# Reading a minibinder's interface with LptC

The surface covered by this binder lies near the C-terminal end of LptC, a periplasmic lipopolysaccharide export protein from Candidatus Cloacimonadota. It includes an exposed strand edge and a neighbouring patch of hydrophobic side chains. The 65-residue binder lays its first strand along the edge and its first helix across the patch.

Target: MLSSCSADSLNQDTPVLEQGVADEHSEGVRMVEYRDERLDYIIEAKSMERFTDRRMMYGYQVTLTSYDKEGQVSSVIMADTTIVDDARNVVFANGNVSFKTKDGDIKTQKMFWDRNVDEIMVPTRLTLTRMGDVLRGENLRTNTKLSFAEMNTVTAEGYFDEEDFMDW

Starting binder: MRLIPETLVFGYDEDGDPYMDLRHKNLSRAEFAALARYAMKFFFGEVDEEQLERLLRNYDELVAQ

In silico complex, binder last:
Amino acid sequence: MLSSCSADSLNQDTPVLEQGVADEHSEGVRMVEYRDERLDYIIEAKSMERFTDRRMMYGYQVTLTSYDKEGQVSSVIMADTTIVDDARNVVFANGNVSFKTKDGDIKTQKMFWDRNVDEIMVPTRLTLTRMGDVLRGENLRTNTKLSFAEMNTVTAEGYFDEEDFMDW
Amino acid sequence: MRLIPETLVFGYDEDGDPYMDLRHKNLSRAEFAALARYAMKFFFGEVDEEQLERLLRNYDELVAQ
């Protein structure tokens, strides 16, 4: 199944109350979030707007560090803007997105991460790097372990050896 | 079903074995084989020659259309 998750299917717009008020606005933010009494993630941002009634946070110049159940860093997202929907356990990232895990790195401009099912969707062009090897493509669907991947318009850098001696 | 050109799929089949599919119309056969080998090394850690032969057969059929 070649599913795509385009930017149009992502709810990236900040809902604006008619009065135009966020619950909190903070600068130089570091927030620690727990799930099931374990460290879940740490958000560091230049600035952040929080909508507590919806459990949503909008961050600018963001680093989001996620932890596994053993308390070790499992992934790091960096982006110009991030929307964290804590109620649905999803993350939207926009602008110079870097997503790093032990199994590989993704660089792109837009990314959606559903943390409940560990599914990552990239509706734009991307670079996927693993152990020094590079693949490029569009419309990626994968997970943080790179245990599956679907993408279009695939190319590789320095690939290409027709069993013998082709350079990329 | 409508096939999307130039598509890479990697995953695991019902038996838990790694599986790959690759479709590319704009590459020569040699370039396609090289891309397939590179992608297999990227995801599998090695080249699976049986799957590579399958991918090349599928490529040949696709290009013949």

All structures and binding effects here come from computation, and none has been measured. Each variant is compared with the reference, the best design up to that point. Residues numbered up to 65 are the binder's, and those above 120 are the target's.

## The first helix and the strand edge

What do A34V and Y38F together do to predicted affinity? They lower it sharply. In the reference, the binder's Ala34 rests against the target's Phe160, while Tyr38 lies across the patch and hydrogen-bonds to the Val134 backbone. The variant cannot be placed reliably, so the extra bulk at 34 and the missing hydroxyl at 38 both remain suspects.

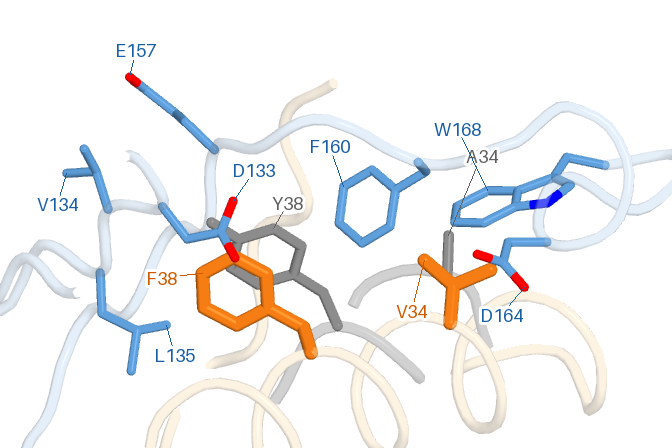
A34V and Y38F near Val134, Leu135 and Phe160, with old side chains gray, new ones orange and target residues blue. Only one of the repeated predictions is pictured each time, with dashes for its possible hydrogen bonds; the text counts only contacts that most of the models share.

Would L35M be expected to bind better or worse than the reference? Worse. Leu35 touches the target's Thr155, and with methionine the binding arrangement becomes uncertain. A branched, less flexible side chain may seat the helix better.

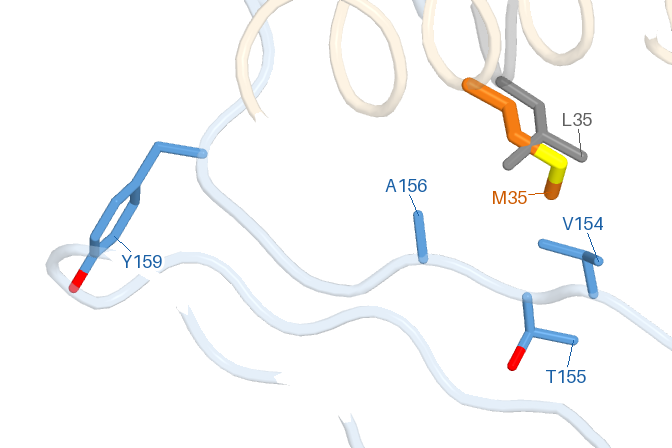
L35M beside the target's Val154, Thr155 and Ala156.

If you tried E6F, what would you anticipate? A large predicted decline. Glu6 pairs with the target's Thr153 through its backbone, which phenylalanine could in principle do too. Yet no dependable complex emerges, and the original contact does not explain why.

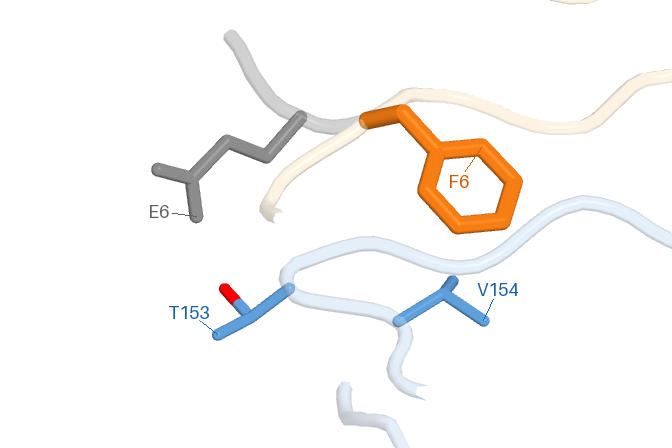
E6F beside the target's Thr153 and Val154.

What do P5A and A33M do to modelled affinity? They raise it greatly, and this variant becomes the reference. Neither old residue had a steady contact. Ala5, which has the backbone NH that proline lacks, now hydrogen-bonds to the target's Val154, while Met33 meets Met166, Asp167 and Trp168 in the target's tail. The binder also shifts, bringing its Met1 against Phe160 and Phe165. Either change, or both, could drive the gain.

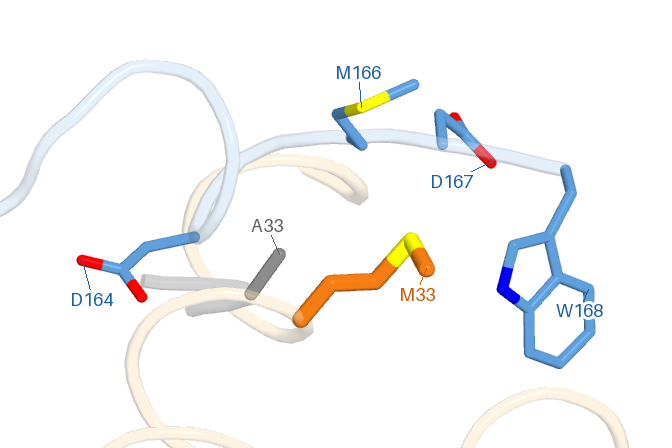
A33M with the target's Asp164, Met166, Asp167 and Trp168.

## The hydrophobic patch

Would L3M with F42L be predicted to bind better or worse? Far worse. Met3 preserves leucine's backbone bond to Ala156 and its contact with Phe160. Leu42, however, no longer reaches Thr129 or Val134, and the binder's helix loses some of its hold on the target's Glu163, Asp164 and Met166.

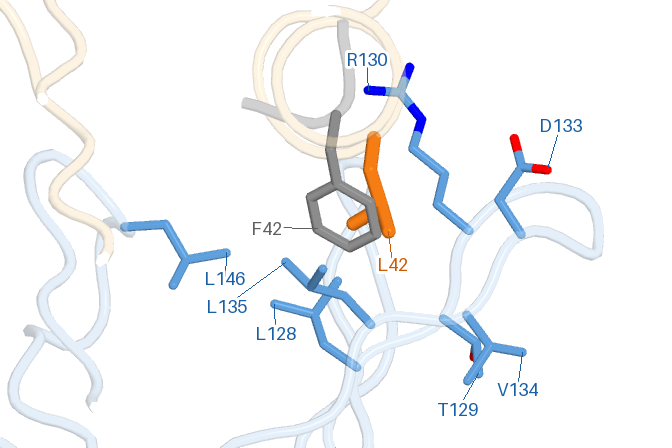
F42L among the target's Leu128, Thr129, Arg130, Val134 and Leu135.

What would you anticipate from F42L alone? A predicted decline, though a milder one. Thr129 and Val134 again drop out of reach while the backbone bond to Arg130 survives, suggesting that the broad ring covers this patch better than leucine. The comparison also implies that L3M added to the previous loss.

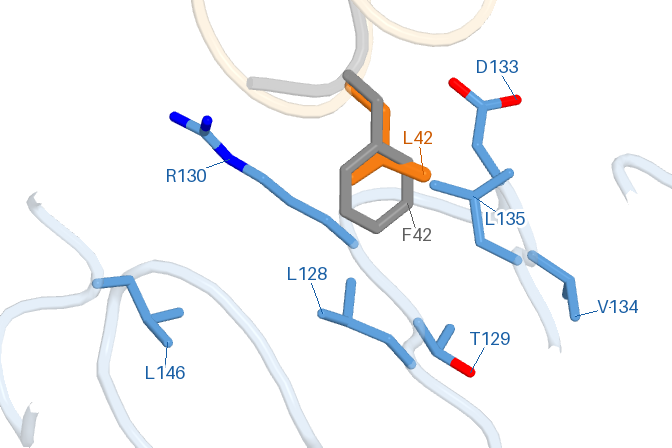
F42L with the target's Leu128, Thr129, Val134 and Leu135.

What do E31L and F42M do to computed affinity? They reduce it greatly. Glu31 only grazes the target's Phe165, whereas Phe42 spans the patch. Losing the ring is a plausible cause, but the variant has no trustworthy placement and the two effects cannot be separated.

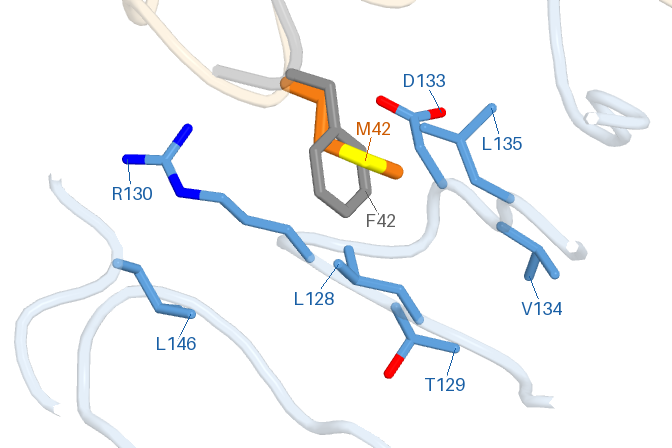
F42M near the target's Leu128, Arg130 and Leu135.

## The helices and the target's tail

Would M33K be expected to bind better or worse? Neither; about the same, so Met33 stays. Lysine gives up methionine's contacts with the tail and just brushes Asp164. Meanwhile the binder's Arg37 exchanges its hydrogen bonds to the tail's backbone for a salt bridge with Asp164, which may compensate.

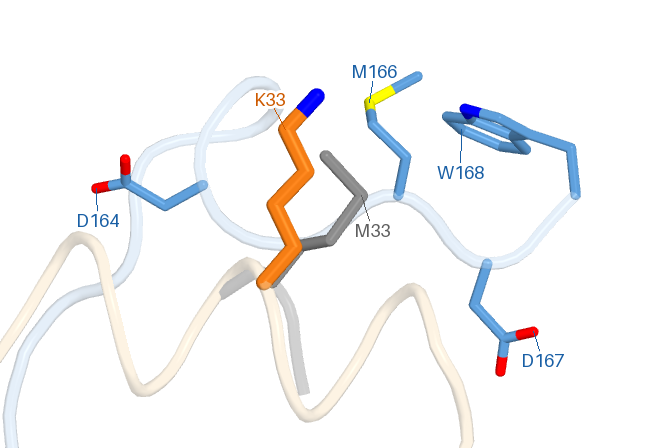
M33K near the target's Asp164, Met166 and Trp168.

If you tried L56R, what would you anticipate? A drop in predicted binding. Leu56, on the second helix, lies against the target's Trp168. Arginine leaves that ring and makes only glancing contact with Asp167, while several links between the first helix and the tail disappear. The long, charged side chain may unsettle the tail.

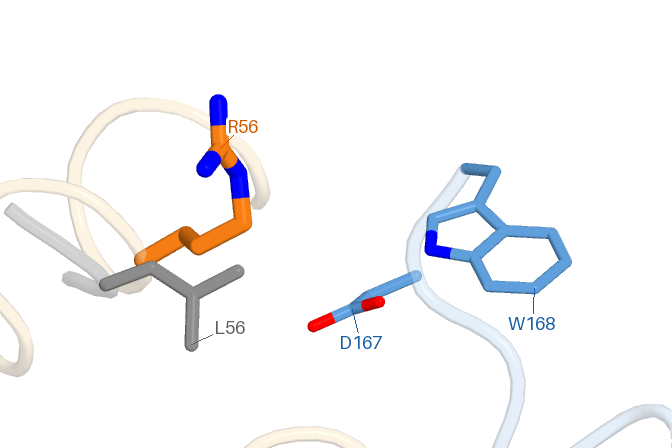
L56R beside the target's Asp167 and Trp168.

What do M1Y and M33Y do to predicted affinity? They lower it. Tyr1 keeps methionine's contacts with Gly158, Phe160 and Phe165. Tyr33 stretches from Asp164 to Asp167 and hydrogen-bonds to the Met166 backbone, but Trp168 slips away and the binder's Ala34 loses Asp164. Crowding is possible, though neither change can be blamed alone.

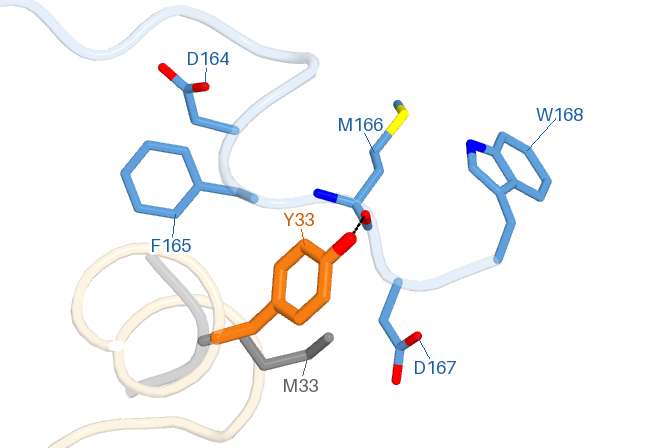
M33Y along the target's tail from Asp164 to Trp168.

## Across the patch and along the strand

Would Y38M be modelled as binding better or worse? Far worse. Methionine still touches Asp133, Ala156 and Phe160, but loses Leu135 and tyrosine's hydrogen bonds to the Val134 and Glu157 backbones. This site appears to need a ring with a polar tip, consistent with the earlier variant containing Y38F.

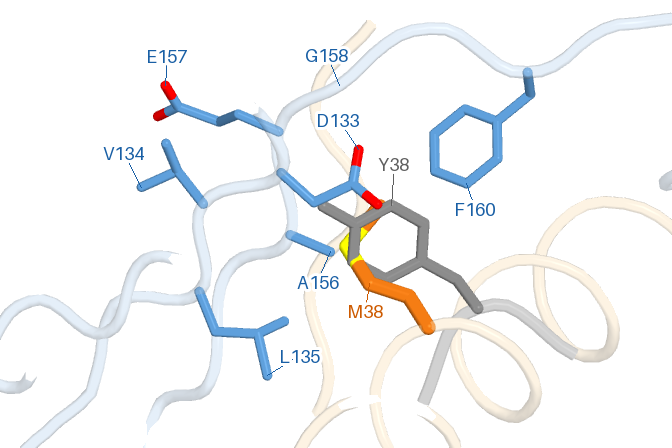
Y38M among the target's Val134, Leu135, Glu157 and Phe160.

What would you anticipate from V9I? Essentially no change in predicted binding, and Val9 remains. Both side chains are beta-branched, suit a strand and lean on the target's Glu150. The extra carbon finds no new partner.

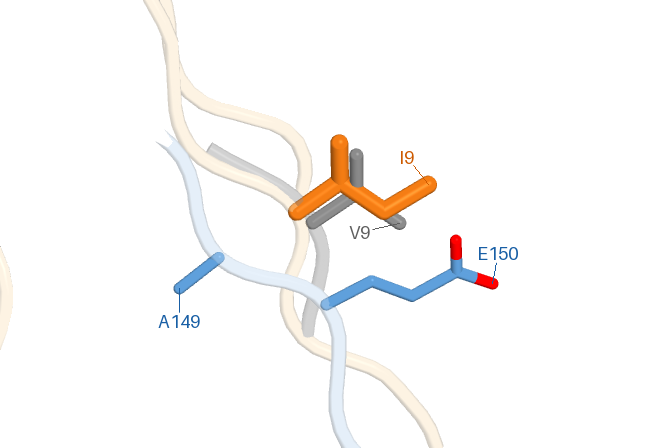
V9I beside the target's Ala149 and Glu150.

What do I4Q and F42Q do to computed affinity? They lower it. Gln4 adds a hydrogen bond to Thr155, which isoleucine merely touched. Gln42 bonds to the Asp133 backbone but loses Leu128, Thr129 and Val134. As with F42L, reduced coverage of the patch could be the cost, and it may mask a benefit at position 4.

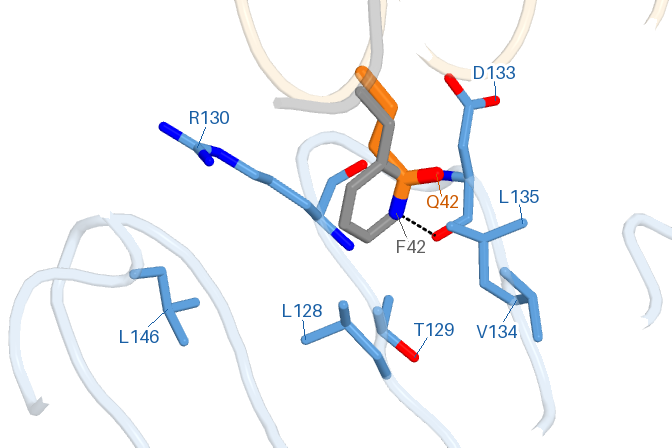
F42Q with the target's Leu128, Asp133, Val134 and Leu135.

Would T7K with E53R be expected to bind better or worse? Better, and both join the reference. Thr7 only skimmed Met151 and Asn152, whereas Lys7 forms a salt bridge with Glu150. Arg53 touches Trp168 as glutamate did, and the binder's Glu49 now hydrogen-bonds to that tryptophan. Added positive charge plausibly suits this acidic surface, but neither change is tested alone.

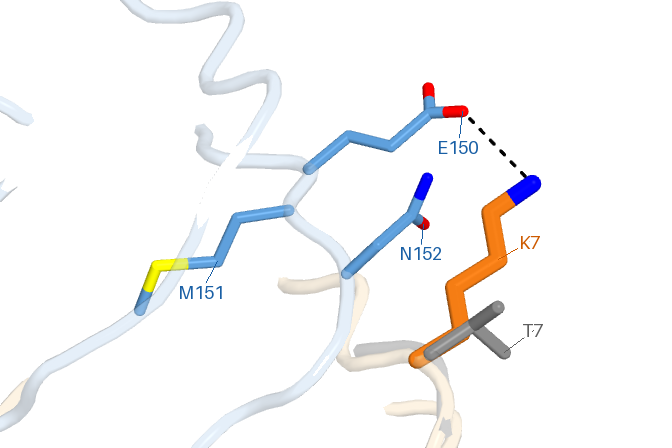
T7K beside the target's Glu150, Met151 and Asn152.

If you tried A5Q, what would you anticipate? A steep predicted decline. Glutamine keeps alanine's backbone bond to the target's Val154, so the contacts offer no clear explanation. There may simply be little room for a longer polar side chain.

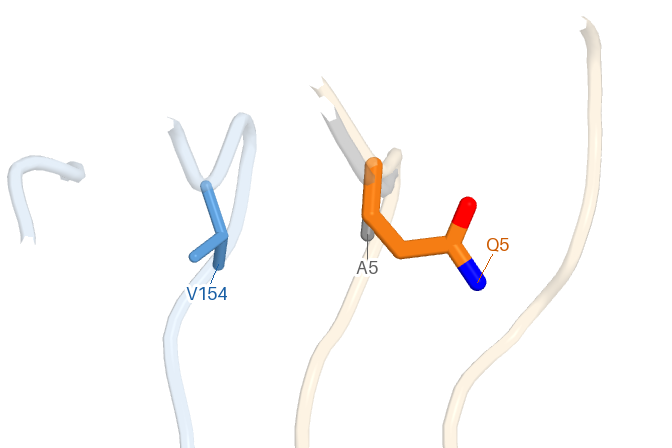
A5Q beside the target's Val154.

What does I4T do to modelled affinity? It raises it, and the variant becomes the reference. Ile4 now makes only faint contact with Val154 and Thr155. Threonine settles against Thr153 and Thr155 and hydrogen-bonds to the latter. It keeps a strand-friendly branched shape while adding a hydroxyl, a likely match for these polar neighbours.

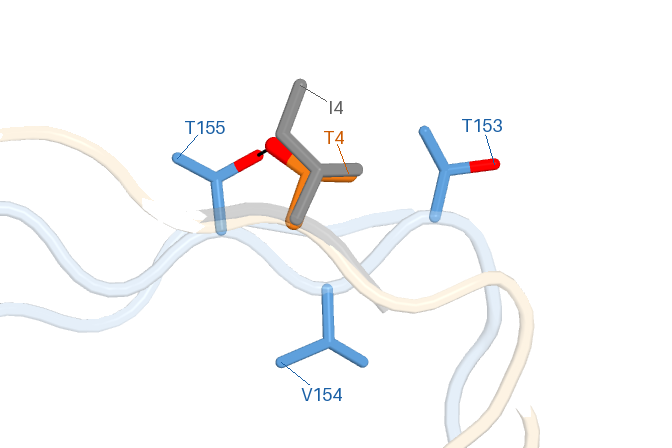
I4T with the target's Thr153, Val154 and Thr155.

## The second helix

Would L56N be predicted to bind better or worse? About the same, so Leu56 is retained. Unlike arginine, asparagine stays against the target's Trp168, suggesting that fit matters more here than hydrophobicity. The binder's Arg29 and Met33 gain contact with that ring, perhaps offsetting the lost salt bridges from Lys7 to Glu150 and Arg29 to Asp167.

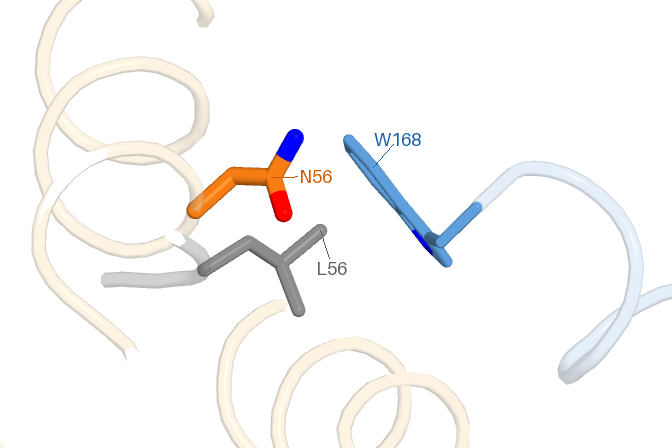
L56N beside the target's Trp168.

## What this target asks of a binder

The best design overall carries I4T, P5A, T7K, A33M and E53R. It is predicted to bind far better than the starting design, with a confidently modelled interface.

Final binder: MRLTAEKLVFGYDEDGDPYMDLRHKNLSRAEFMALARYAMKFFFGEVDEEQLRRLLRNYDELVAQ

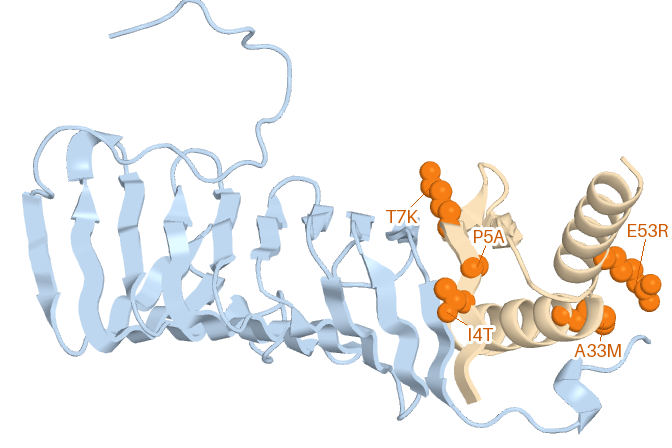
The final complex, with the target pale blue, the binder pale orange and side chains that differ from the start as orange spheres.

The predictions favor a binder strand whose backbone pairs with the target from Ala149 to Gly158, through positions 1, 3, 5, 6, 8 and 10. Along it they prefer a small residue with a free NH at 5 and threonine at 4, and accept valine or isoleucine at 9. Lysine at 7 can reach Glu150, though its gain came together with Arg53. Glutamine at 5 and phenylalanine at 6 are best avoided.

On the first helix, they favor Tyr38 for its ring and hydroxyl, Phe42 for its broad cover of the patch, and leucine over methionine at 35. Every variant replacing either aromatic residue fares worse.

At the acidic tail, the favored design holds Asp164 with Ala34, Arg37 and Lys41, and gathers Glu49, Leu52, Arg53 and Leu56 around Trp168. Position 33 tolerates methionine or lysine, and position 56 a compact leucine or asparagine. Positive charge appears useful only where it fits: arginine at 56 loses the tryptophan and weakens predicted binding.